# Shaping a helical minibinder against a DjlA-like domain

An arginine on a loop stands out at one end of this binding site, where it and a nearby lysine carry positive charge next to a stretch of largely nonpolar helical surface. The target is a co-chaperone DjlA N-terminal domain-containing protein from Alteromonadaceae, possibly just one domain of it, and the binder is an 81-residue minibinder. All structures here were predicted, and every effect on binding was computed from them rather than measured.

Target sequence: MAELHRLDTRQHQLHNEALIKLTVLLYQIDGKVTLTEQDYFDELLQEMSWHSGISKEAYVNDAIHQAREAIDSVAAPEFVRSLSDELNIDAARSLEVAMAITKVDGVRSEKEVELLALLANRVLARGLVA

Starting binder: SDELEEALIKLMRMINSGDNLEEALEEVEKNIKRVEKMLKEEKAKGVLSEEHIEEINMLKATIAVLRRLKKEVREKMEAQQ

Predicted complex (target, then binder):
């Protein structure tokens, strides 16, 4: 039984890492990060348990950089797809977070709308059933 | 699947505009009923291929998004009152 707990903790950590990458991608996609998006992200981070040798802050800073590179090279869809296995660890939570961060300002941009549709129908579909 | 993605995109655009949220609510509910019917028909076929399972999963995922969009429309309507 300690082995099952460790596997559950590791899966939860992988999922949290992917959620960070997804969230920083979505809030950077339009080149502007609003205060309401920052507040949502800060609350999300505060709720996350963190079980890694790399600090949460260091992980976030690297994820911001990776997401920026993907956006600048017009590879945001591929970036989202690369997170599929880890996002599907808890697909309902992944969808909830993605929808929440994109709606905090009351209006979703065209790029956010397109990424949400991709996320739901191509990336999370398998996991939303499970 | 492209049809389902386009339907979600169109609905999110309607919600964004805020010009006629009653119409947006009607469209969300119409799409929920349509996709629920598609899901029921797909399940009734009894096929177990991977393609069939993927279609069922896609339909269920679309319903999950539509239900969340329905909640968003209702919240936006309440905020305008």
């Amino acid at each position: 039984m300690a082995e099952l707990h460790r596997l559950d903790t590791r899966q939860h950590q992988l999922h949290n890492e992917a959620l960070i990458k997804l969230t920083v991608l979505l809030y950077q996609i339009d080149g502007k990060v609003t205060l309401t998006e920052q507040d949502y992200f800060d609350e999300l981070l505060q709720e996350m348990s963190w079980h890694s040798g790399i600090s949460k802050e260091a992980y976030v800073n690297d994820a911001i950089h990776q997401a920026r590179e993907a956006i600048d090279s017009v590879a945001a869809p591929e970036f989202v797809r690369s997170l599929s296995d880890e996002l599907n660890i808890d697909a309902a939570r992944s969808l909830e977070v993605a929808m929440a961060i994109t709606k905090v300002d009351g209006v979703r941009s065209e790029k956010e709308v397109e990424l949400l549709a991709l996320l739901a129908n191509r990336v999370l579909a398998r996991g939303l059933v499970a | 699947s492209d049809e389902l993605e386009e339907a979600l995109i169109k609905l999110m655009r309607m919600i964004n505009s805020g010009d006629n949220l009653e119409e947006a609510l009607e469209e969300v509910e119409k799409n929920i009923k349509r996709v629920e019917k598609m899901l029921k028909e797909e399940k009734a076929k009894g096929v177990l291929s991977e393609e069939h399972i993927e279609e069922i999963n896609m339909l269920k995922a679309t319903i999950a998004v539509l239900r969340r969009l329905k909640k968003e429309v209702r919240e936006k309507m309440e905020a305008q009152q």

That arginine is the target's R108, and the lysine is K103. In the starting model, binder helix 1 ran along the target from R122 to the R108 loop, while helix 3 crossed its L95, M99 and L128 to reach the same loop. Each mutant was made from the best design so far and compared with it, and every change refers to the binder.

## The two contact helices

The first mutant combined E5H in helix 1 with R68L in helix 3, and it ranked worse. Binder E5 had formed a salt bridge with the target's R122 and lain against A117 and N121, whereas histidine kept only A117. Leucine at 68 gave up a salt bridge to the target's E96, retained M99 and added L95. Lost charge pairing was a plausible cause, but this mutant could not separate the two changes.

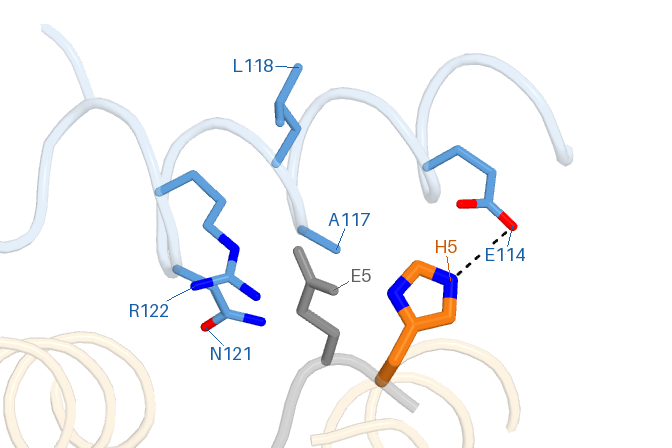
E5H near the target's A117, N121 and R122, with the old side chain in gray, the new one in orange and target residues in blue. Each close-up shows one of several predicted models, with close polar atoms joined by dashes; the discussion ignores those that don't recur across predictions.

With M12L, M58Q and R68L together, the ranking stayed about level. In helix 1, L12 preserved methionine's contacts with the target's V113 and L116 and also reached R108. In helix 3, Q58 hydrogen-bonded to the backbone of target N121, a residue M58 had simply rested against, and L68 again traded E96 for L95. Gains and losses may have cancelled, and the starting design was kept.

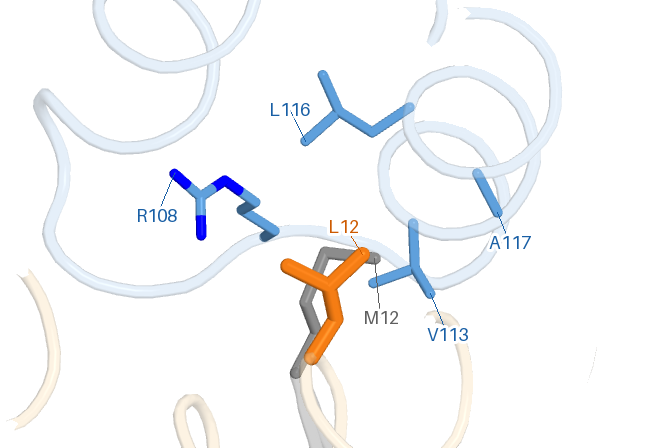
M12L beside the target's R108, V113 and L116.

## The R108 loop and the R122 end

On its own, E72Q ranked far worse. Binder E72, late in helix 3, had leaned on the target's K103 and formed a salt bridge with R108. With glutamine, the complex could no longer be modelled reliably. Glutamine is nearly the same size as glutamate but neutral, which suggested that this basic corner needed a negative charge.

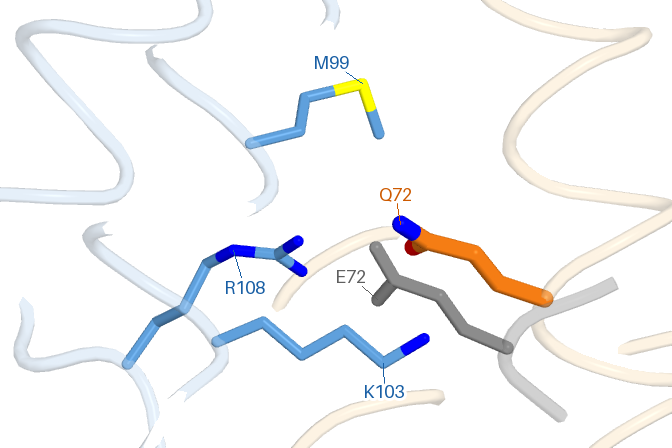
E72Q among the target's M99, K103 and R108.

The calculation disfavored the helix 3 pair L69M and K76L. Binder L69 had sat against the target's M99, which the more flexible methionine only grazed. K76 had donated a hydrogen bond to the backbone of target G106, something a leucine side chain cannot do, and L76 found no lasting contact. Either loss could have mattered.

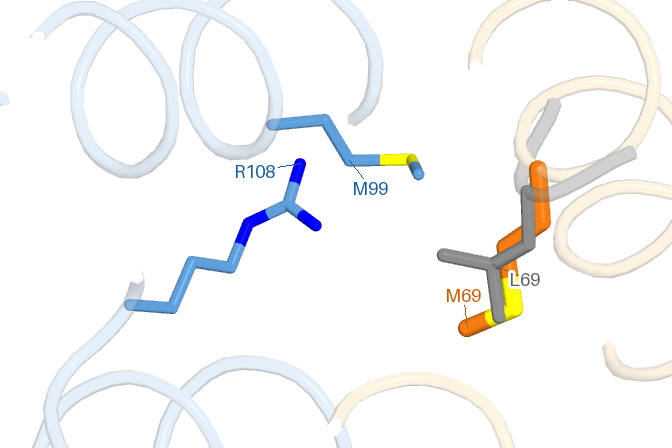
L69M near the target's M99 and R108.

A mutant carrying E5D, A61V and R68P ranked much like the starting design and did not replace it. The shorter D5 kept the salt bridge to the target's R122 and hydrogen-bonded to N121, though it left A117. In mid-helix 3, V61 touched target A120 and L124 where alanine had touched L128. P68 retained M99 but lost the E96 bridge. Proline usually strains a helix, and the contacts did not explain why it was tolerated.

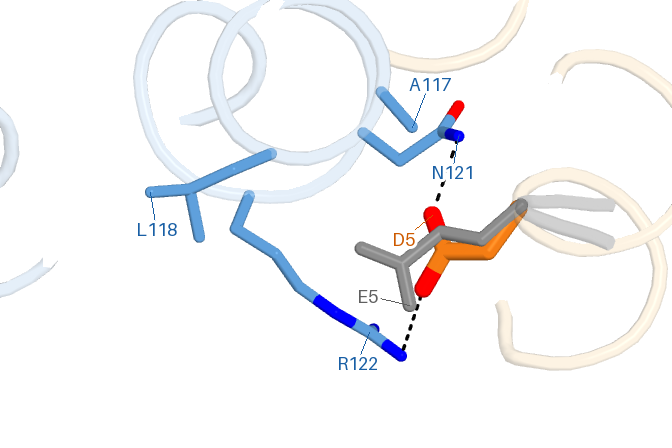
E5D beside the target's A117, N121 and R122.

E72Y was strongly disfavored. It replaced the acid that had paired with the target's R108 with a bulky, neutral ring, and no dependable binding arrangement emerged. Aromatic rings can stack against arginine, but here that apparently could not substitute for the salt bridge.

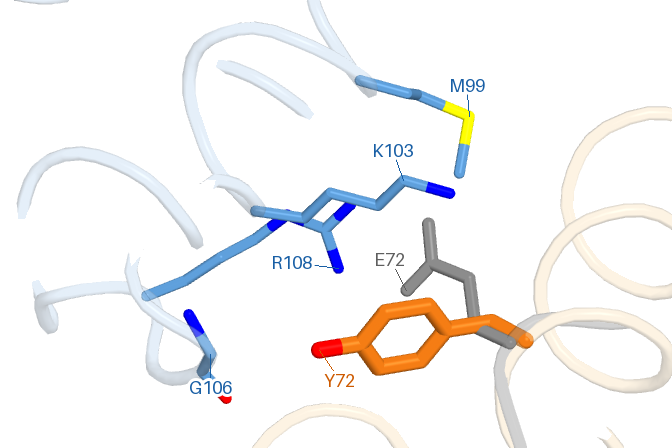
E72Y laid onto the earlier design's pose, with the target's K103, G106 and R108.

Two helix 1 changes, D2E and N16W, together ranked far worse. Binder D2 had paired with the target's R122, while N16 had nestled against V107 and R108 and hydrogen-bonded to the R108 backbone. The mutant's placement was too uncertain to read new contacts. Since D2E conserved the charge, the large tryptophan was the likelier culprit, though it was not tested alone.

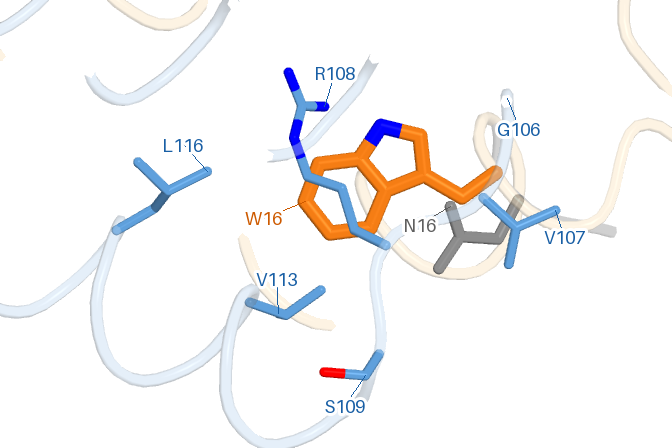
N16W laid onto the earlier design's pose, with the target's V107, R108 and V113.

L8M with E72D also fell far down the ranking. Binder L8, in helix 1, had only brushed the target's N121, whereas E72 had held the bridge to R108. Once more the prediction settled on no trustworthy complex. Aspartate keeps the charge but is one carbon shorter, so reach may have mattered as well, although a contribution from L8M could not be excluded.

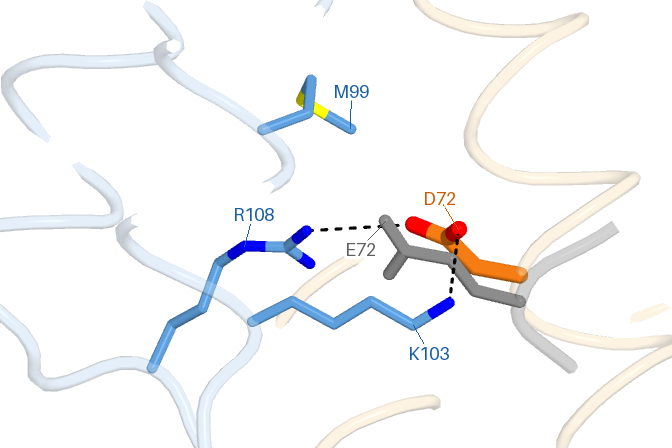
E72D near the target's M99, K103 and R108.

## The acidic rim and the nonpolar center

The single change I9K ranked better. In helix 1, isoleucine had lain against the target's V113 and A117. Lysine kept both contacts and added packing and a salt bridge with E114. Its hydrocarbon stem could evidently cover the nonpolar surface while its charged tip reached the neighboring acid, which probably explained the gain. This mutant became the best design so far.

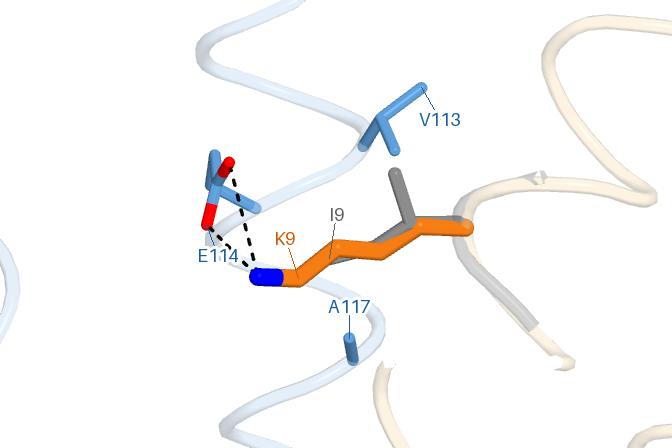
I9K with the target's V113, E114 and A117.

Combining N57D, A61L and K76Y in helix 3 gave a worse ranking. Binder N57 had contacted the target's A125 and V129, but aspartate merely skimmed R126. The larger L61 met target L124 in place of alanine's A125 and L128. Y76 preserved lysine's hydrogen bond to the G106 backbone, so a poorer fit around 57 and 61 seemed the more likely cause.

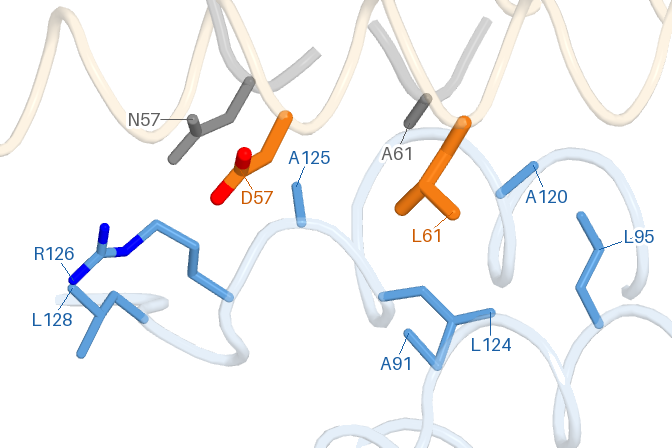
A61L and N57D near the target's L124, A125, R126 and L128.

The calculation heavily disfavored L8A, N16D and V65T together, and it produced no credible complex. Binder L8 had hardly touched the target, but N16 had bonded to its R108 backbone, and V65, in helix 3, had rested on its L95 and M99. Aspartate lacks asparagine's hydrogen-bond donor, and threonine brings a hydroxyl to a greasy surface. Either could have unsettled the interface.

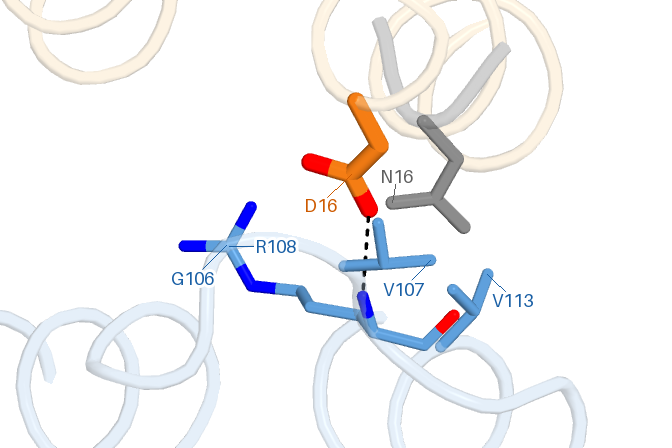
N16D beside the target's G106, V107 and R108.

Tested alone, V65L ranked worse. Leucine kept valine's contact with the target's M99 but exchanged L95 for A120. Farther away, binder E5 lost its bridge to target R122, K9 left A117, and K76 lost its bond to G106. In this background, the larger side chain may have nudged the whole binder out of position.

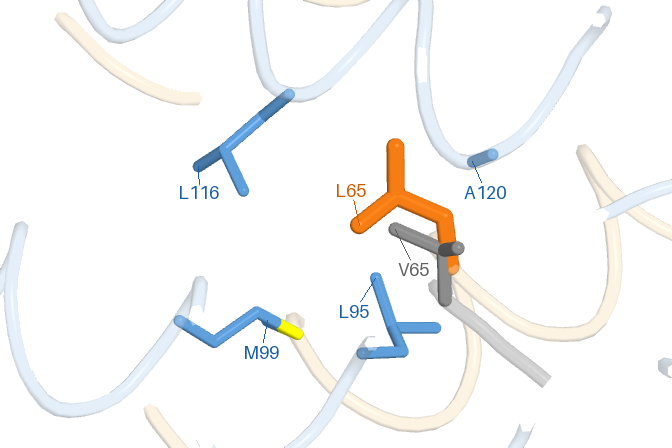
V65L among the target's L95, M99 and A120.

R68L by itself left the ranking essentially unchanged and was not kept. In the best design so far, binder R68 lay against the target's L95, E96 and M99 without a salt bridge. Leucine retained L95 and M99, while binder K9 lost its bridge to target E114. Position 68 thus seemed not to need a charge, pointing to E5H as the probable liability in the first mutant.

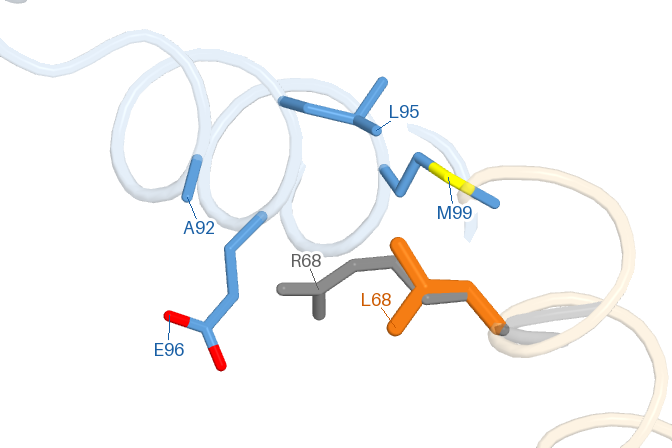
R68L with the target's L95, E96 and M99.

## Along the target's C-terminal end

The calculation favored a mutant with L8T, N57Y and K60H. Where L8 had only skirted the target's A120 and N121, threonine hydrogen-bonded to N121. In helix 3, Y57 lay against target A125 and R126, whereas asparagine had met A125 and V129. H60 lost lysine's contact with V129 and had no consistent partner. The new polar bond and the broad ring were both plausible contributors, but neither was isolated. All three changes were carried forward.

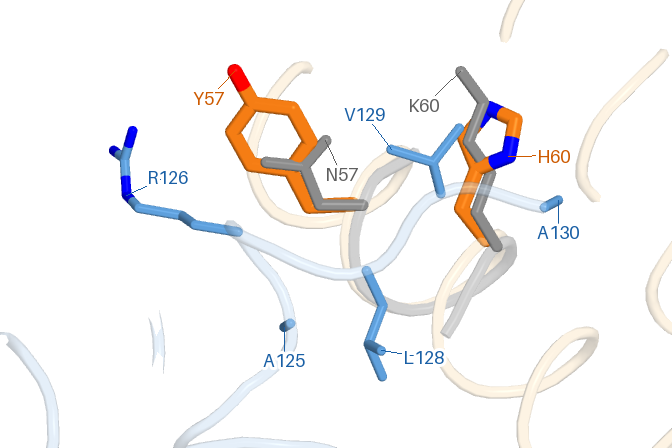
N57Y and K60H beside the target's A125, R126 and V129.

Adding M58Q and V65L ranked better, and this mutant became the best design so far. Q58 hydrogen-bonded to the target's R122, which methionine had only lain against. V65 had by now been touching just target A120, and leucine spanned both A120 and M99. Elsewhere, binder M12 reached target A117, E54 paired with R126, and A64 met L128. Because V65L had been disfavored earlier, its effect probably depended on Q58 or on the changes already in place.

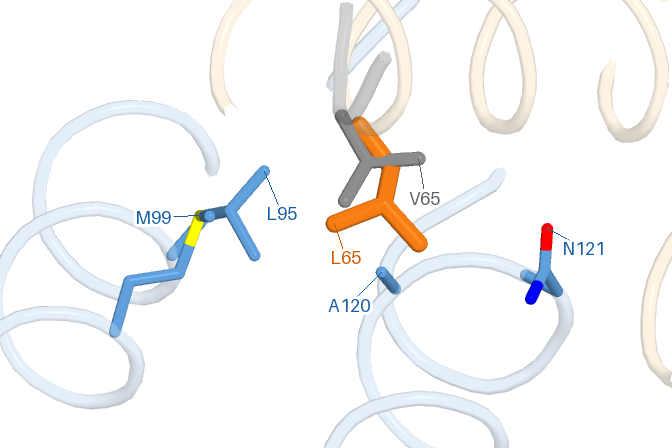
V65L with the target's L95, M99, A120 and N121.

E6A with A61G made no real difference to the ranking, and neither was adopted. Position 6, in helix 1, had no stable target contact before or after. Binder A61 had rested on the target's A125 and L128, while glycine only brushed these and A120 and N121. The alanine methyl group apparently contributed little.

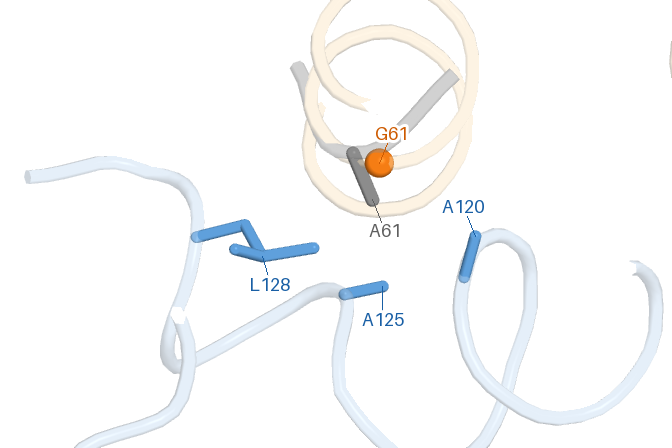
A61G near the target's A120, A125 and L128.

The helix 3 combination Y57S, Q58L and K76Q was disfavored. Tyrosine had covered the target's A125, R126 and V129, but the small serine reached only A125. L58 touched target N121 and could not replace glutamine's hydrogen bond to R122. Q76 bonded to target K103 instead of the G106 backbone, and binder T8 lost its bond to N121. Reduced coverage and lost polar contacts may have shared the blame.

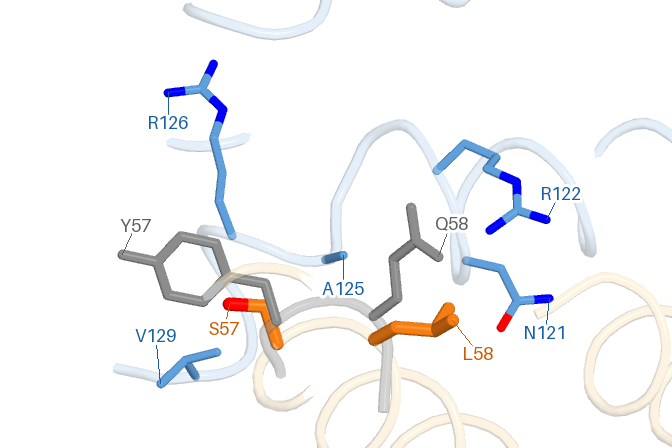
Y57S and Q58L beside the target's N121, R122, A125, R126 and V129.

M12L, N16W and A61Y together ranked far worse. L12 kept the target's V113 and L116 but lost A117. W16 touched V107, R108 and V113, yet lacked asparagine's bond to the R108 backbone. Y61 left target A125 and L128 for A91, L124 and a hydrogen bond to the R126 backbone. The new contacts probably did not make up for the lost loop bond and the strain of fitting two large rings.

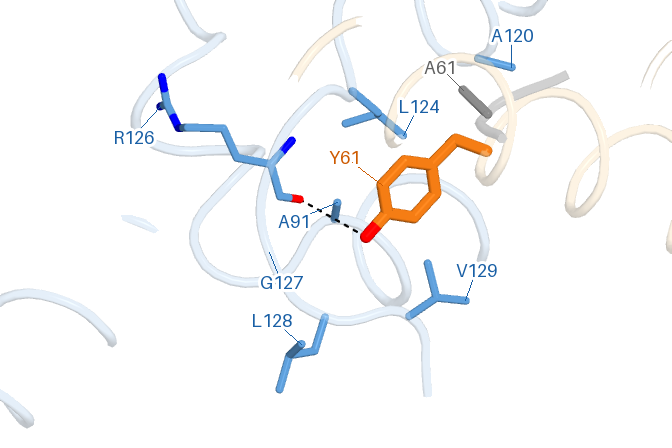
A61Y among the target's A91, L124, R126 and L128.

## The interface as a whole

The best design overall carried L8T, I9K, N57Y, M58Q, K60H and V65L. It ranked far better than the start, and its interface was predicted with confidence.

Final binder: SDELEEATKKLMRMINSGDNLEEALEEVEKNIKRVEKMLKEEKAKGVLSEEHIEEIYQLHATIALLRRLKKEVREKMEAQQ

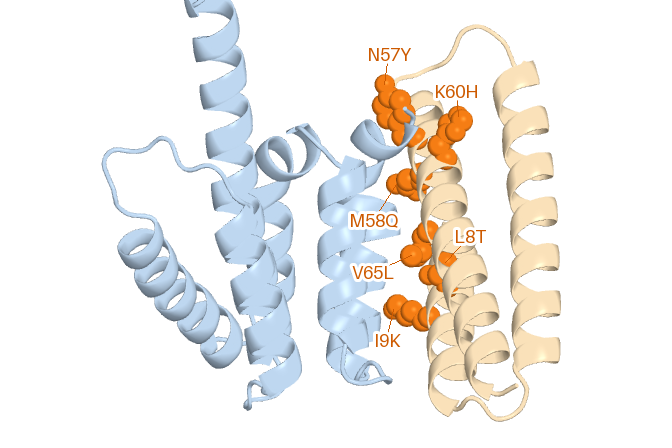
The final complex, with the target in pale blue, the binder in pale orange and side chains that differ from the start as orange spheres.

At the target's loop, the predictions favor glutamate at binder position 72, paired with K103 and R108, and asparagine at 16, bonded to the R108 backbone. Every mutant that altered either ranked far worse, although only 72 was changed alone. The binder's E75 and K76 complete this end by engaging target K103 and G106.

Along helix 1, the models favor lysine at 9, which alongside R13 meets the target's E114 and E110, and acids at 2 and 5 facing R122. Binder T8, Q58 and T62 supply hydrogen bonds to target N121 and R122.

In the center, the predictions favor nonpolar side chains: binder M12 against the target's V113, L116 and A117, and L65 and L69 against M99, with the best size at 65 depending on context. Tyrosine at 57 covers the target's C-terminal end, while position 68 appears tolerant. The calculations argue against neutralizing or shortening E72 or replacing N16 and, less firmly, against removing the acid at 5 or placing anything larger than valine at 61.